# Mutating a nanobody against a Kp4 domain-containing protein

Target, a Kp4 domain-containing protein from Purpureocillium: MQLHYSLVAVLASLHIAVASGRKGSCDGNWTCDHAWTAGMPVLQWIRAQTFSFPKGHRFKSGEHIICRYYMWGPAGFCAFLENTKDGASGQRVLELLKAIADRGCTRCGSYPVKGEKGTPEWDGQLTVNYVHATNCEGACI

Starting nanobody, numbered sequentially along the chain: DVQLVESGGGLVQPGGSLRLSCAASESISSFLGMAWYRQGPGEQRELVAVIFSDGDILYADSVKGRFTISRDNAKNMVYLLMSNLRPEDTAVYYCNRGRNSPWGQGTQVTVSS

The two are predicted to dock like this:
Amino acid sequence: MQLHYSLVAVLASLHIAVASGRKGSCDGNWTCDHAWTAGMPVLQWIRAQTFSFPKGHRFKSGEHIICRYYMWGPAGFCAFLENTKDGASGQRVLELLKAIADRGCTRCGSYPVKGEKGTPEWDGQLTVNYVHATNCEGACI
Amino acid sequence: DVQLVESGGGLVQPGGSLRLSCAASESISSFLGMAWYRQGPGEQRELVAVIFSDGDILYADSVKGRFTISRDNAKNMVYLLMSNLRPEDTAVYYCNRGRNSPWGQGTQVTVSS
Repeated sequence: MQLHYSLVAVLASLHIAVASGRKGSCDGNWTCDHAWTAGMPVLQWIRAQTFSFPKGHRFKSGEHIICRYYMWGPAGFCAFLENTKDGASGQRVLELLKAIADRGCTRCGSYPVKGEKGTPEWDGQLTVNYVHATNCEGACI
Repeated sequence: DVQLVESGGGLVQPGGSLRLSCAASESISSFLGMAWYRQGPGEQRELVAVIFSDGDILYADSVKGRFTISRDNAKNMVYLLMSNLRPEDTAVYYCNRGRNSPWGQGTQVTVSS
């Protein structure tokens, strides 16, 4: 009977690897596995906070966009851009967060700023992950 | 500033339905979305649903499958259709466009057991 546990674990690993052959990922810090807040997974909470952004507001690479404290802070989970020269608009941030969720991520993950054809190292990505210091709670603007 | 007026609340039995309305004093299309919140007795205000400018929608898990948010941009209206209501849905319901907008008076929903 121990064999069926090993087979399930292998199949789960193979399933994840096959499903994630596309750009983007659901990877993040180990704390992401526990990232529930206000009765929902942290990615959903973060997505919900974007509704108040002006459509044309521009976020810069490295700037925290939306954050939620882990426990009482100062660490927690943030959405932020990385490796992008041009940043992204509030409208684009909303689209990228939805793209992370559409991959099946519920807590943490990333997606290329230029979509499925983008190169995260050169064109940048939007990331939701654990950070050491959030520097804000909720929408950071 | 956008002024928001909530209406449509009332007393309803468990399992019942209500449709809340939110009237905005000016165009709502300049923002990424509009939201409904609620505040129960002795509780903090909590997010219930968001409708985004591109038509995407998010719900709190506690109301998913029972509540429907919608909007009519021509009338500057946002709606919340609440179905299969439960006593724990009892709250004052507010619509809002973001963290810097003033809150309206809200509309009371009471689900009596």

All structures and binding outcomes here are computed predictions, and none has been measured by experiment.

Trial 1. F52Y+G98D ranks much worse than the starting design, which remains the baseline. The nanobody's F52, in CDR2, packs against target F51 and L94, while its G98, in CDR3, only grazes target F51 and S52. The variant cannot be placed reliably on the target. A hydroxyl in a nonpolar contact or a charge near the target's aromatic ring could each be costly.

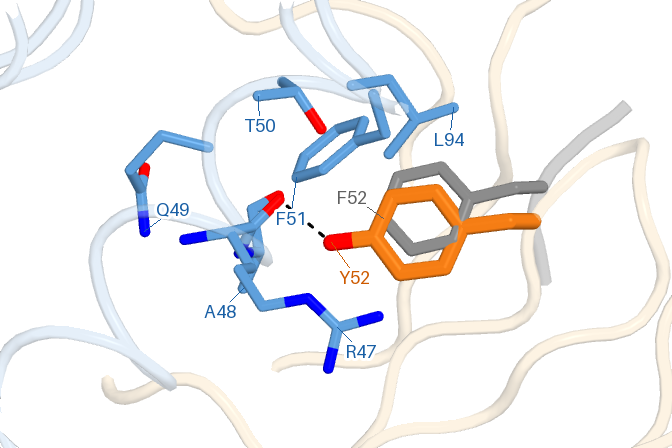
F52Y near target A48, F51 and L94, with the old side chain in gray, the new one in orange and the target's residues in blue. The close-ups each come from a single predicted structure, whose polar contacts are dashed; a bond that most other predictions lack is treated as absent in the text.

Trial 2. G33W+R97I also ranks far below the baseline. G33, in CDR1, shares a backbone hydrogen bond with target F51, and the nanobody's R97 sits at the fringe of target F51 and S52. No dependable binding arrangement emerges. Where two backbones come this close, there may be no room for tryptophan, although losing the arginine could also matter.

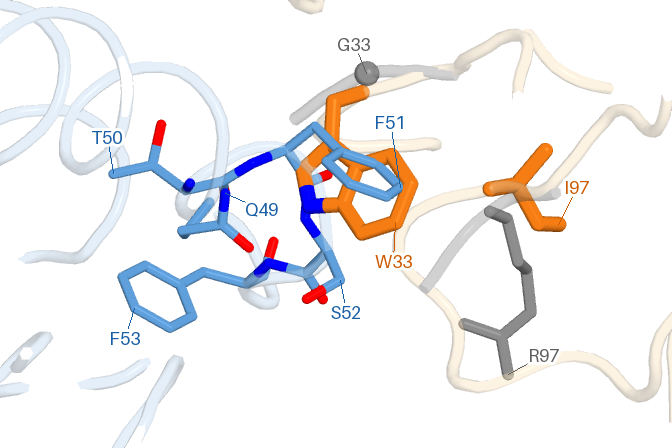
G33W+R97I, laid onto the earlier design's pose, near target T50, F51 and S52.

Trial 3. With S30A+F52I, the design ranks worse. CDR1 position 30 only brushes target K55 as either serine or alanine. At nanobody position 52, isoleucine keeps the packing against target L94 but loses that against F51. A flat aromatic ring seems better able to span both residues than a shorter, branched side chain.

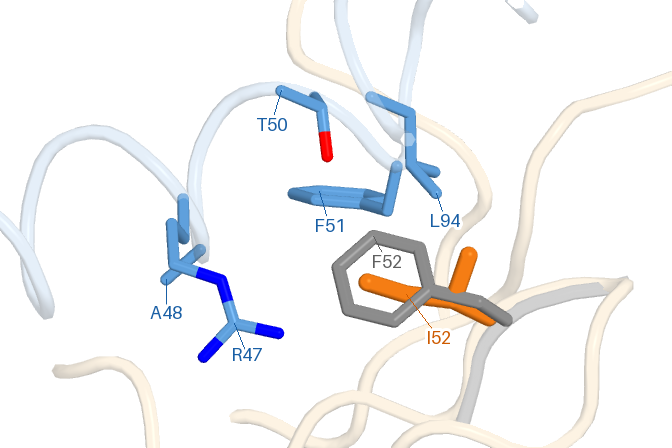
F52I near target F51 and L94.

Trial 4. G33V+S53N ranks much worse. In the baseline, the nanobody's G33 bonds to the backbone of target F51, and its S53, in CDR2, lies just within reach of target K55 and Q91. The variant's placement is too uncertain to give contacts. Valine branches right beside the backbone, so crowding at position 33 is a plausible cause.

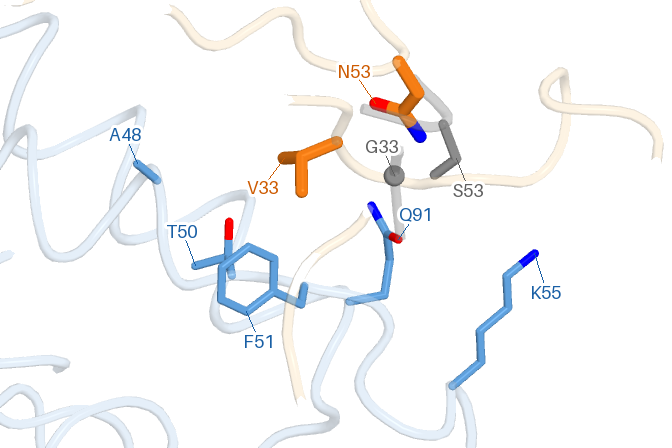
G33V+S53N near target F51, K55 and Q91.

Trial 5. F31Y+R99V ranks better and becomes the baseline. In CDR1, F31 makes only glancing contact, whereas Y31 packs against target S52, F53 and P54. In CDR3, valine gives up the arginine's hydrogen bond to the backbone of target I141, but keeps the packing on that residue and adds target S52. Elsewhere, the nanobody's F52 reaches target A48, and its D56 exchanges packing on target K98 for a salt bridge. Both new side chains appear to settle around target S52, and the credit cannot be divided between them.

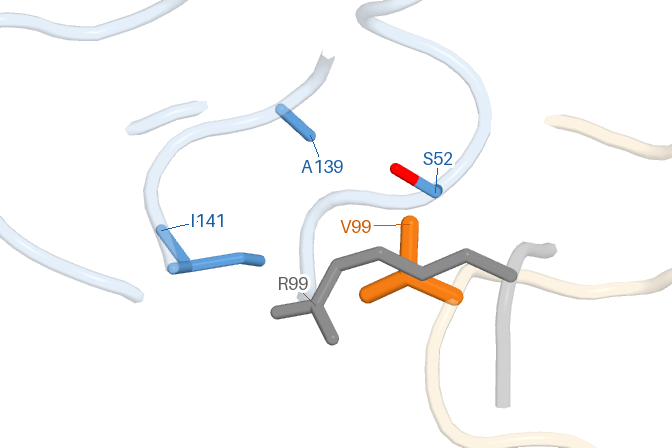
R99V near target S52, A139 and I141.

Trial 6. Y31K+L58V falls far down the ranking. The nanobody's Y31 covers target S52, F53 and P54, and its L58, in CDR2, rests on R47 and A48 of a target helix. The variant has no trustworthy docked position. Lysine replaces a broad ring with a positive charge near target K55, and valine shortens the reach toward the helix, so both patches may suffer.

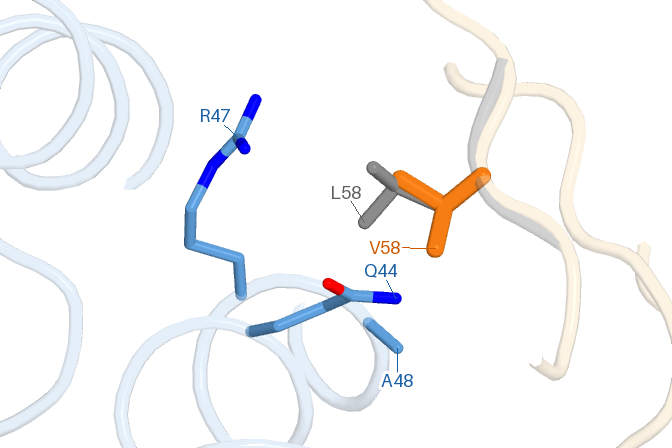
L58V, laid onto the earlier design's pose, near target Q44, R47 and A48.

Trial 7. D56Y+V99I ranks much worse. D56, in CDR2, forms salt bridges with target R47 and K98, while tyrosine merely packs on R47. The nanobody's I99 retains valine's packing on target S52 and I141 and also shows a backbone hydrogen bond with S52. The lost charge pairing is the more visible cost, though the extra bulk at position 99 may contribute.

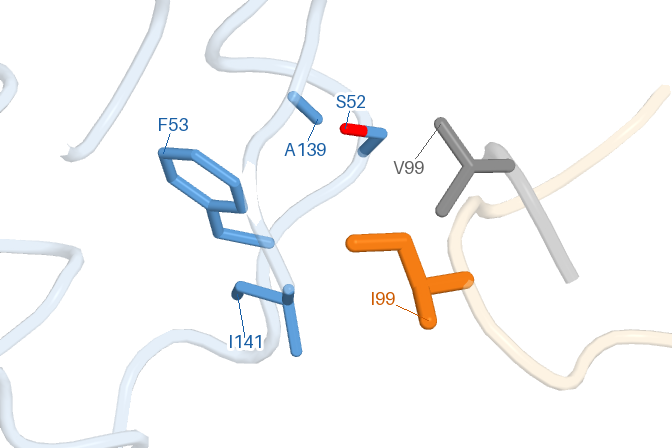
V99I near target S52, F53 and I141.

Trial 8. The ranking is worse for S30I+Y31F. In the current baseline, the nanobody's S30 has a backbone hydrogen bond with target K55, which isoleucine loses. Returning position 31 to phenylalanine removes the packing on target S52, F53 and P54. The nanobody's F52 also leaves target A48, and its D56 reverts from a salt bridge to packing on target K98. This undoes much of what trial 5 gained and suggests that tyrosine helps seat CDR1, but S30I clouds the comparison.

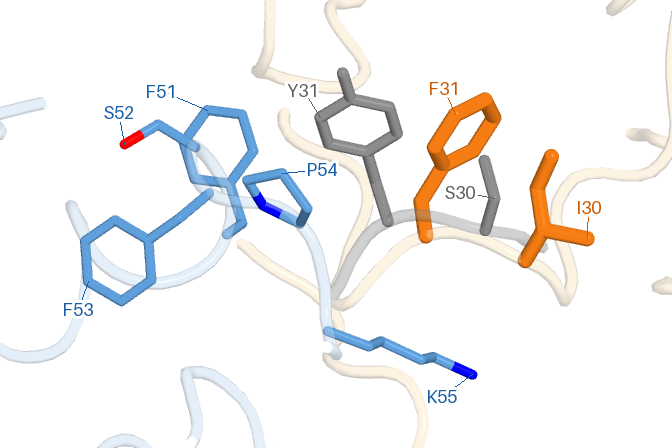
S30I+Y31F near target S52, F53, P54 and K55.

Trial 9. L58K+Y59W ranks far worse than the baseline. These CDR2 neighbors face the same target helix, with L58 packing on target R47 and A48 and Y59 making a hydrogen bond, involving backbone, with target Q44. The variant finds no convincing fit. Lysine beside the target's arginine may be repelled, and tryptophan may be too bulky.

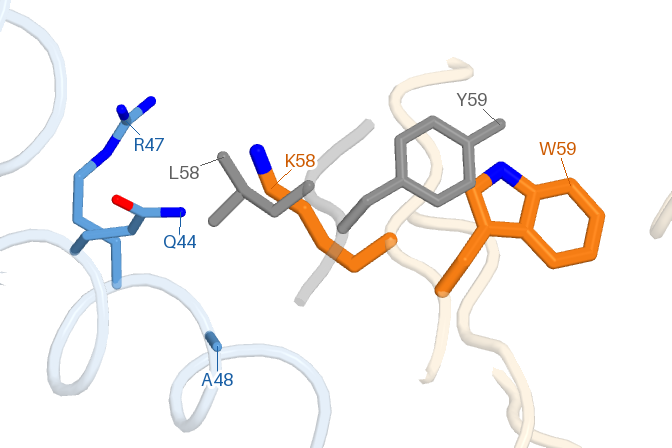
L58K+Y59W near target Q44, R47 and A48.

Trial 10. S30D+L58I ranks better, and both mutations enter the baseline. The nanobody's D30 keeps the backbone hydrogen bond with target K55. Its negative charge may suit that neighborhood, although no salt bridge appears. The nanobody's I58 holds on to target R47 and A48 and extends the packing to Q44. Isoleucine is the same size as leucine, so any benefit there probably comes from shape.

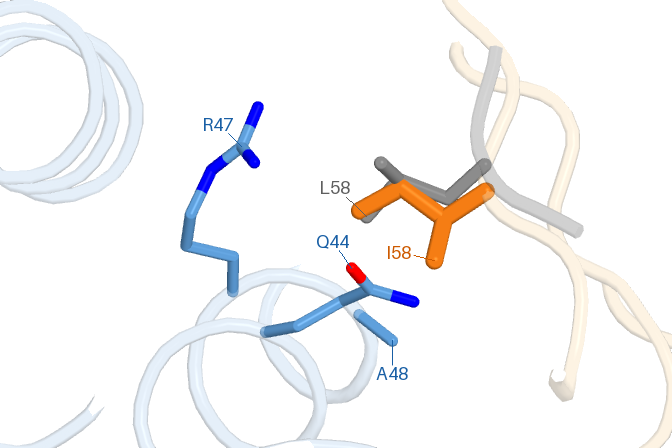
L58I near target Q44, R47 and A48.

Trial 11. D30Q+S53F ranks worse. Phenylalanine at nanobody position 53 makes new packing against target K55, Q91 and L94, but Q30 loses the backbone bond to target K55. The nanobody's Y31 also parts from target S52, its L32 from target T50, and its D56 from the salt bridge with target K98. Added hydrophobic contact apparently does not make up for a loosened CDR1.

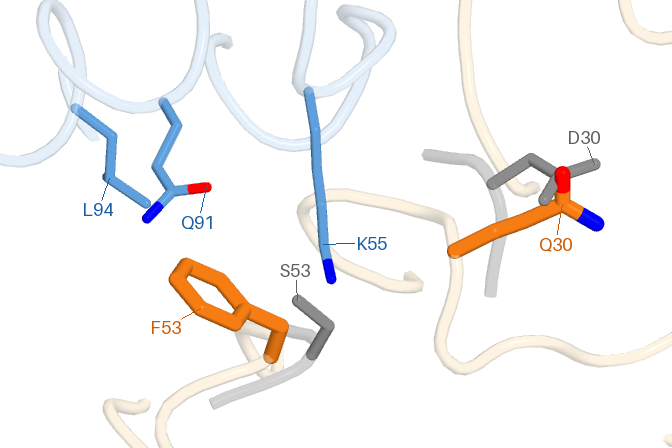
D30Q+S53F near target K55, Q91 and L94.

Trial 12. G33P+I58L ranks much worse. The nanobody's G33 backbone bond to target F51 and its I58 packing on target Q44, R47 and A48 give way to an unresolved placement. Leucine at position 58 is compatible with a docked complex in earlier baselines, so proline is the likelier cause. It restricts the backbone and has no amide hydrogen to donate.

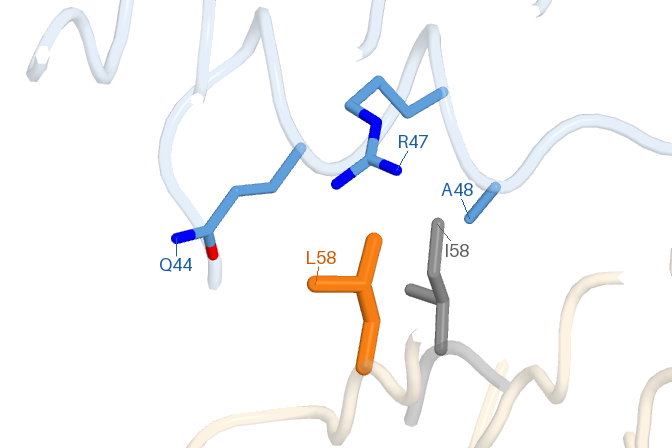
I58L near target Q44, R47 and A48.

Trial 13. For M34W+V99Q, the ranking is far worse. CDR1 position 34 hardly meets target F51 with either side chain. In this baseline, the nanobody's V99 bonds to the backbone of target S52 and packs on target S52, P54 and I141. Glutamine trades all of this for packing on target A139 and a hydrogen bond to its backbone. That looks like a poor exchange, and tryptophan may also strain the nanobody's own core.

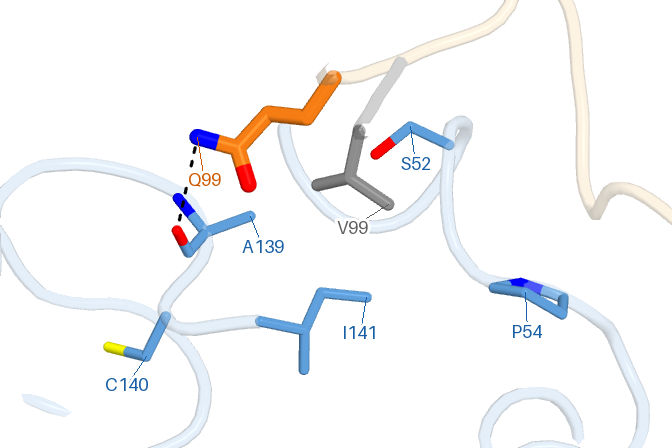
V99Q near target S52, P54, A139 and I141.

Trial 14. S29H+G33R lands far below the baseline in rank. In CDR1, S29 has a hydrogen bond, involving backbone, with target K55, and G33 has its bond with target F51. Again no reliable complex is predicted. Large, branched, cyclic and charged replacements of G33 all give this result, which suggests a need for glycine even though each comes with a second mutation.

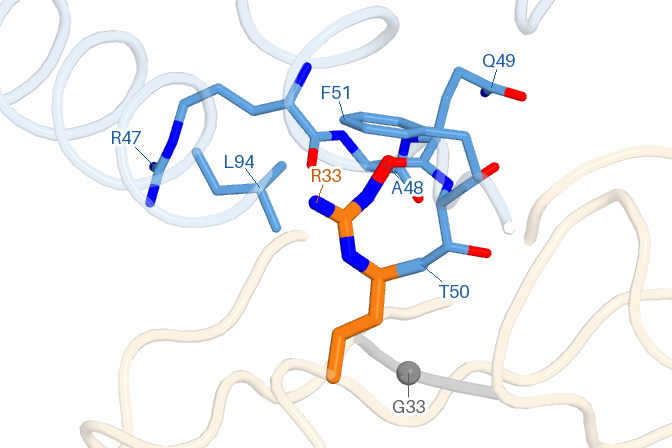
G33R near target A48, T50, F51 and L94.

Trial 15. Y59I+G98Y ranks much worse. Isoleucine at nanobody position 59 loses the hydrogen bond with target Q44. The nanobody's Y98 gains packing on target S52, but its Y31 comes away from target S52, F53 and P54. The new ring may be displacing CDR1 from a surface that it already covers well.

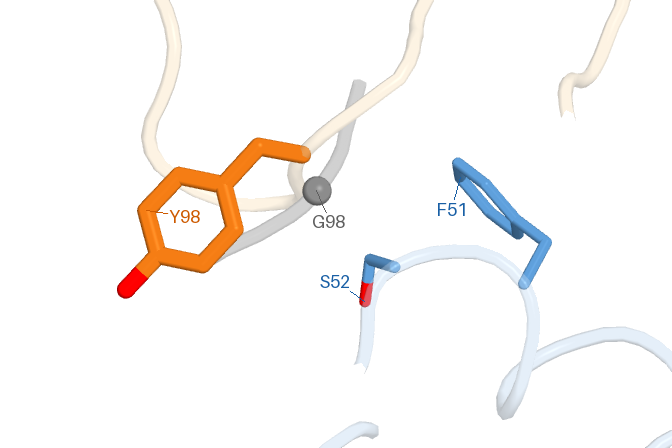
G98Y near target F51 and S52.

Trial 16. L32M+G98S ranks worse. In CDR1, L32 packs on target T50, F51, K55, G90 and Q91 and bonds to the backbone of target F53. Methionine adds packing on target F53 and L94 but gives up T50, K55 and the backbone bond. The nanobody's D30 also loses its bond to target K55, and its Y31 slips off target S52 and F53. Since S98 stays as peripheral as glycine, the flexible methionine may be what shifts the loop.

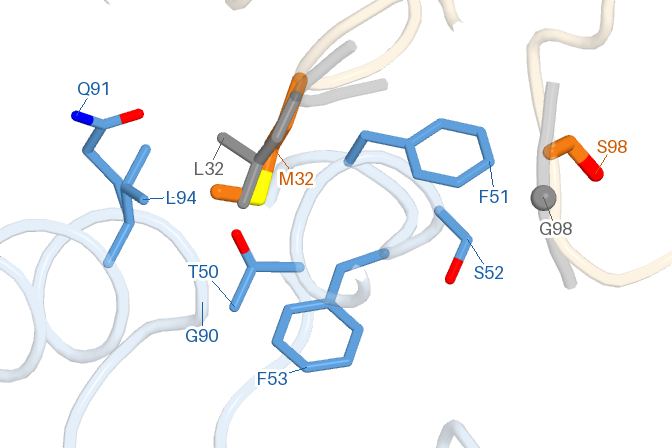
L32M+G98S near target F51, S52, F53, Q91 and L94.

Trial 17. D30E+M34I gives a design that ranks worse. Glutamate keeps the charge at nanobody position 30 but loses the backbone bond with target K55, and the nanobody's Y31 leaves target S52, F53 and P54. Its I34 remains marginal to target F51. Negative charge alone is evidently not enough to hold the loop here, and either the longer side chain or altered packing within the nanobody could move it.

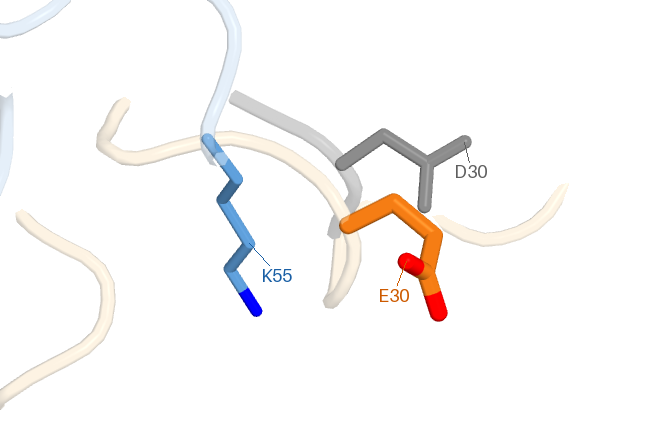
D30E near target K55.

Trial 18. S53N+I57T ranks better and is carried forward as the baseline. In CDR2, N53 only skims target K55, as serine does, and position 57 has no lasting target contact before or after. The nanobody's L32 gains a backbone hydrogen bond with target F51 while losing packing on target T50 and Q91, and its D56 loses the salt bridge with target K98. These contacts do not clearly explain the improvement. The tolerance of S53N here does point to G33V as the problem in trial 4.

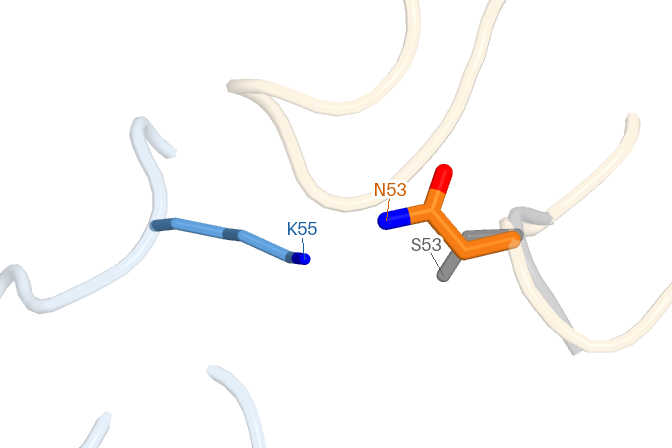
S53N near target K55.

The best design overall is that of trial 18, which carries S30D+F31Y+S53N+I57T+L58I+R99V. It ranks far better than the start, and its interface is predicted with confidence.

Final nanobody: DVQLVESGGGLVQPGGSLRLSCAASESISDYLGMAWYRQGPGEQRELVAVIFNDGDTIYADSVKGRFTISRDNAKNMVYLLMSNLRPEDTAVYYCNRGVNSPWGQGTQVTVSS

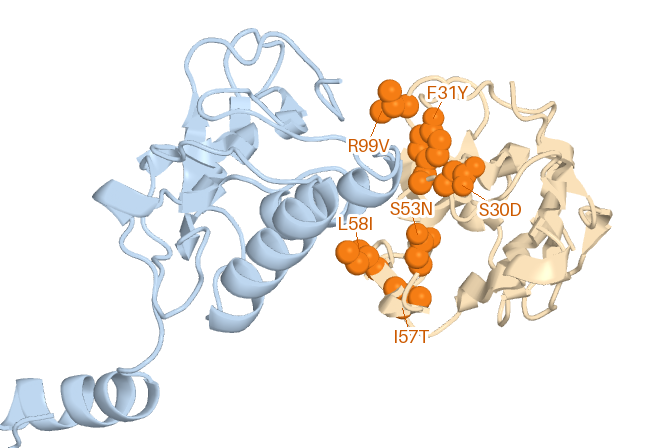
The whole final complex, with the target in pale blue, the nanobody in pale orange and the side chains that differ from the start as orange spheres.

The predictions favor a binder that lays CDR1 closely along the target's F51 to K55 stretch. The nanobody's S29 and D30 hydrogen-bond with target K55, and its L32 and G33 pair with the target backbone at F51 and F53. The preferred side chains are a short polar one at position 30, tyrosine at 31, leucine at 32 and glycine at 33. Target F51 is the hydrophobic center, surrounded by the nanobody's L32, A35, Y37, V50 and F52, with phenylalanine at 52 also reaching target L94.

Around this center, the predictions favor isoleucine at nanobody position 58 against target Q44, R47 and A48, with Y59 bonding to target Q44 and the framework's D61 meeting target G39. In CDR3, they favor glycine at 98 and a compact valine at 99 against target S52 and I141. The nanobody's D56 is retained, but its salt bridges are not steady features of the final interface.

Because every trial pairs mutations, the cautions are inferences. The predictions disfavor replacing the nanobody's G33, putting lysine at 31 or 58, lengthening the side chain at 30, and adding new contacts at the cost of CDR1's hold on the target.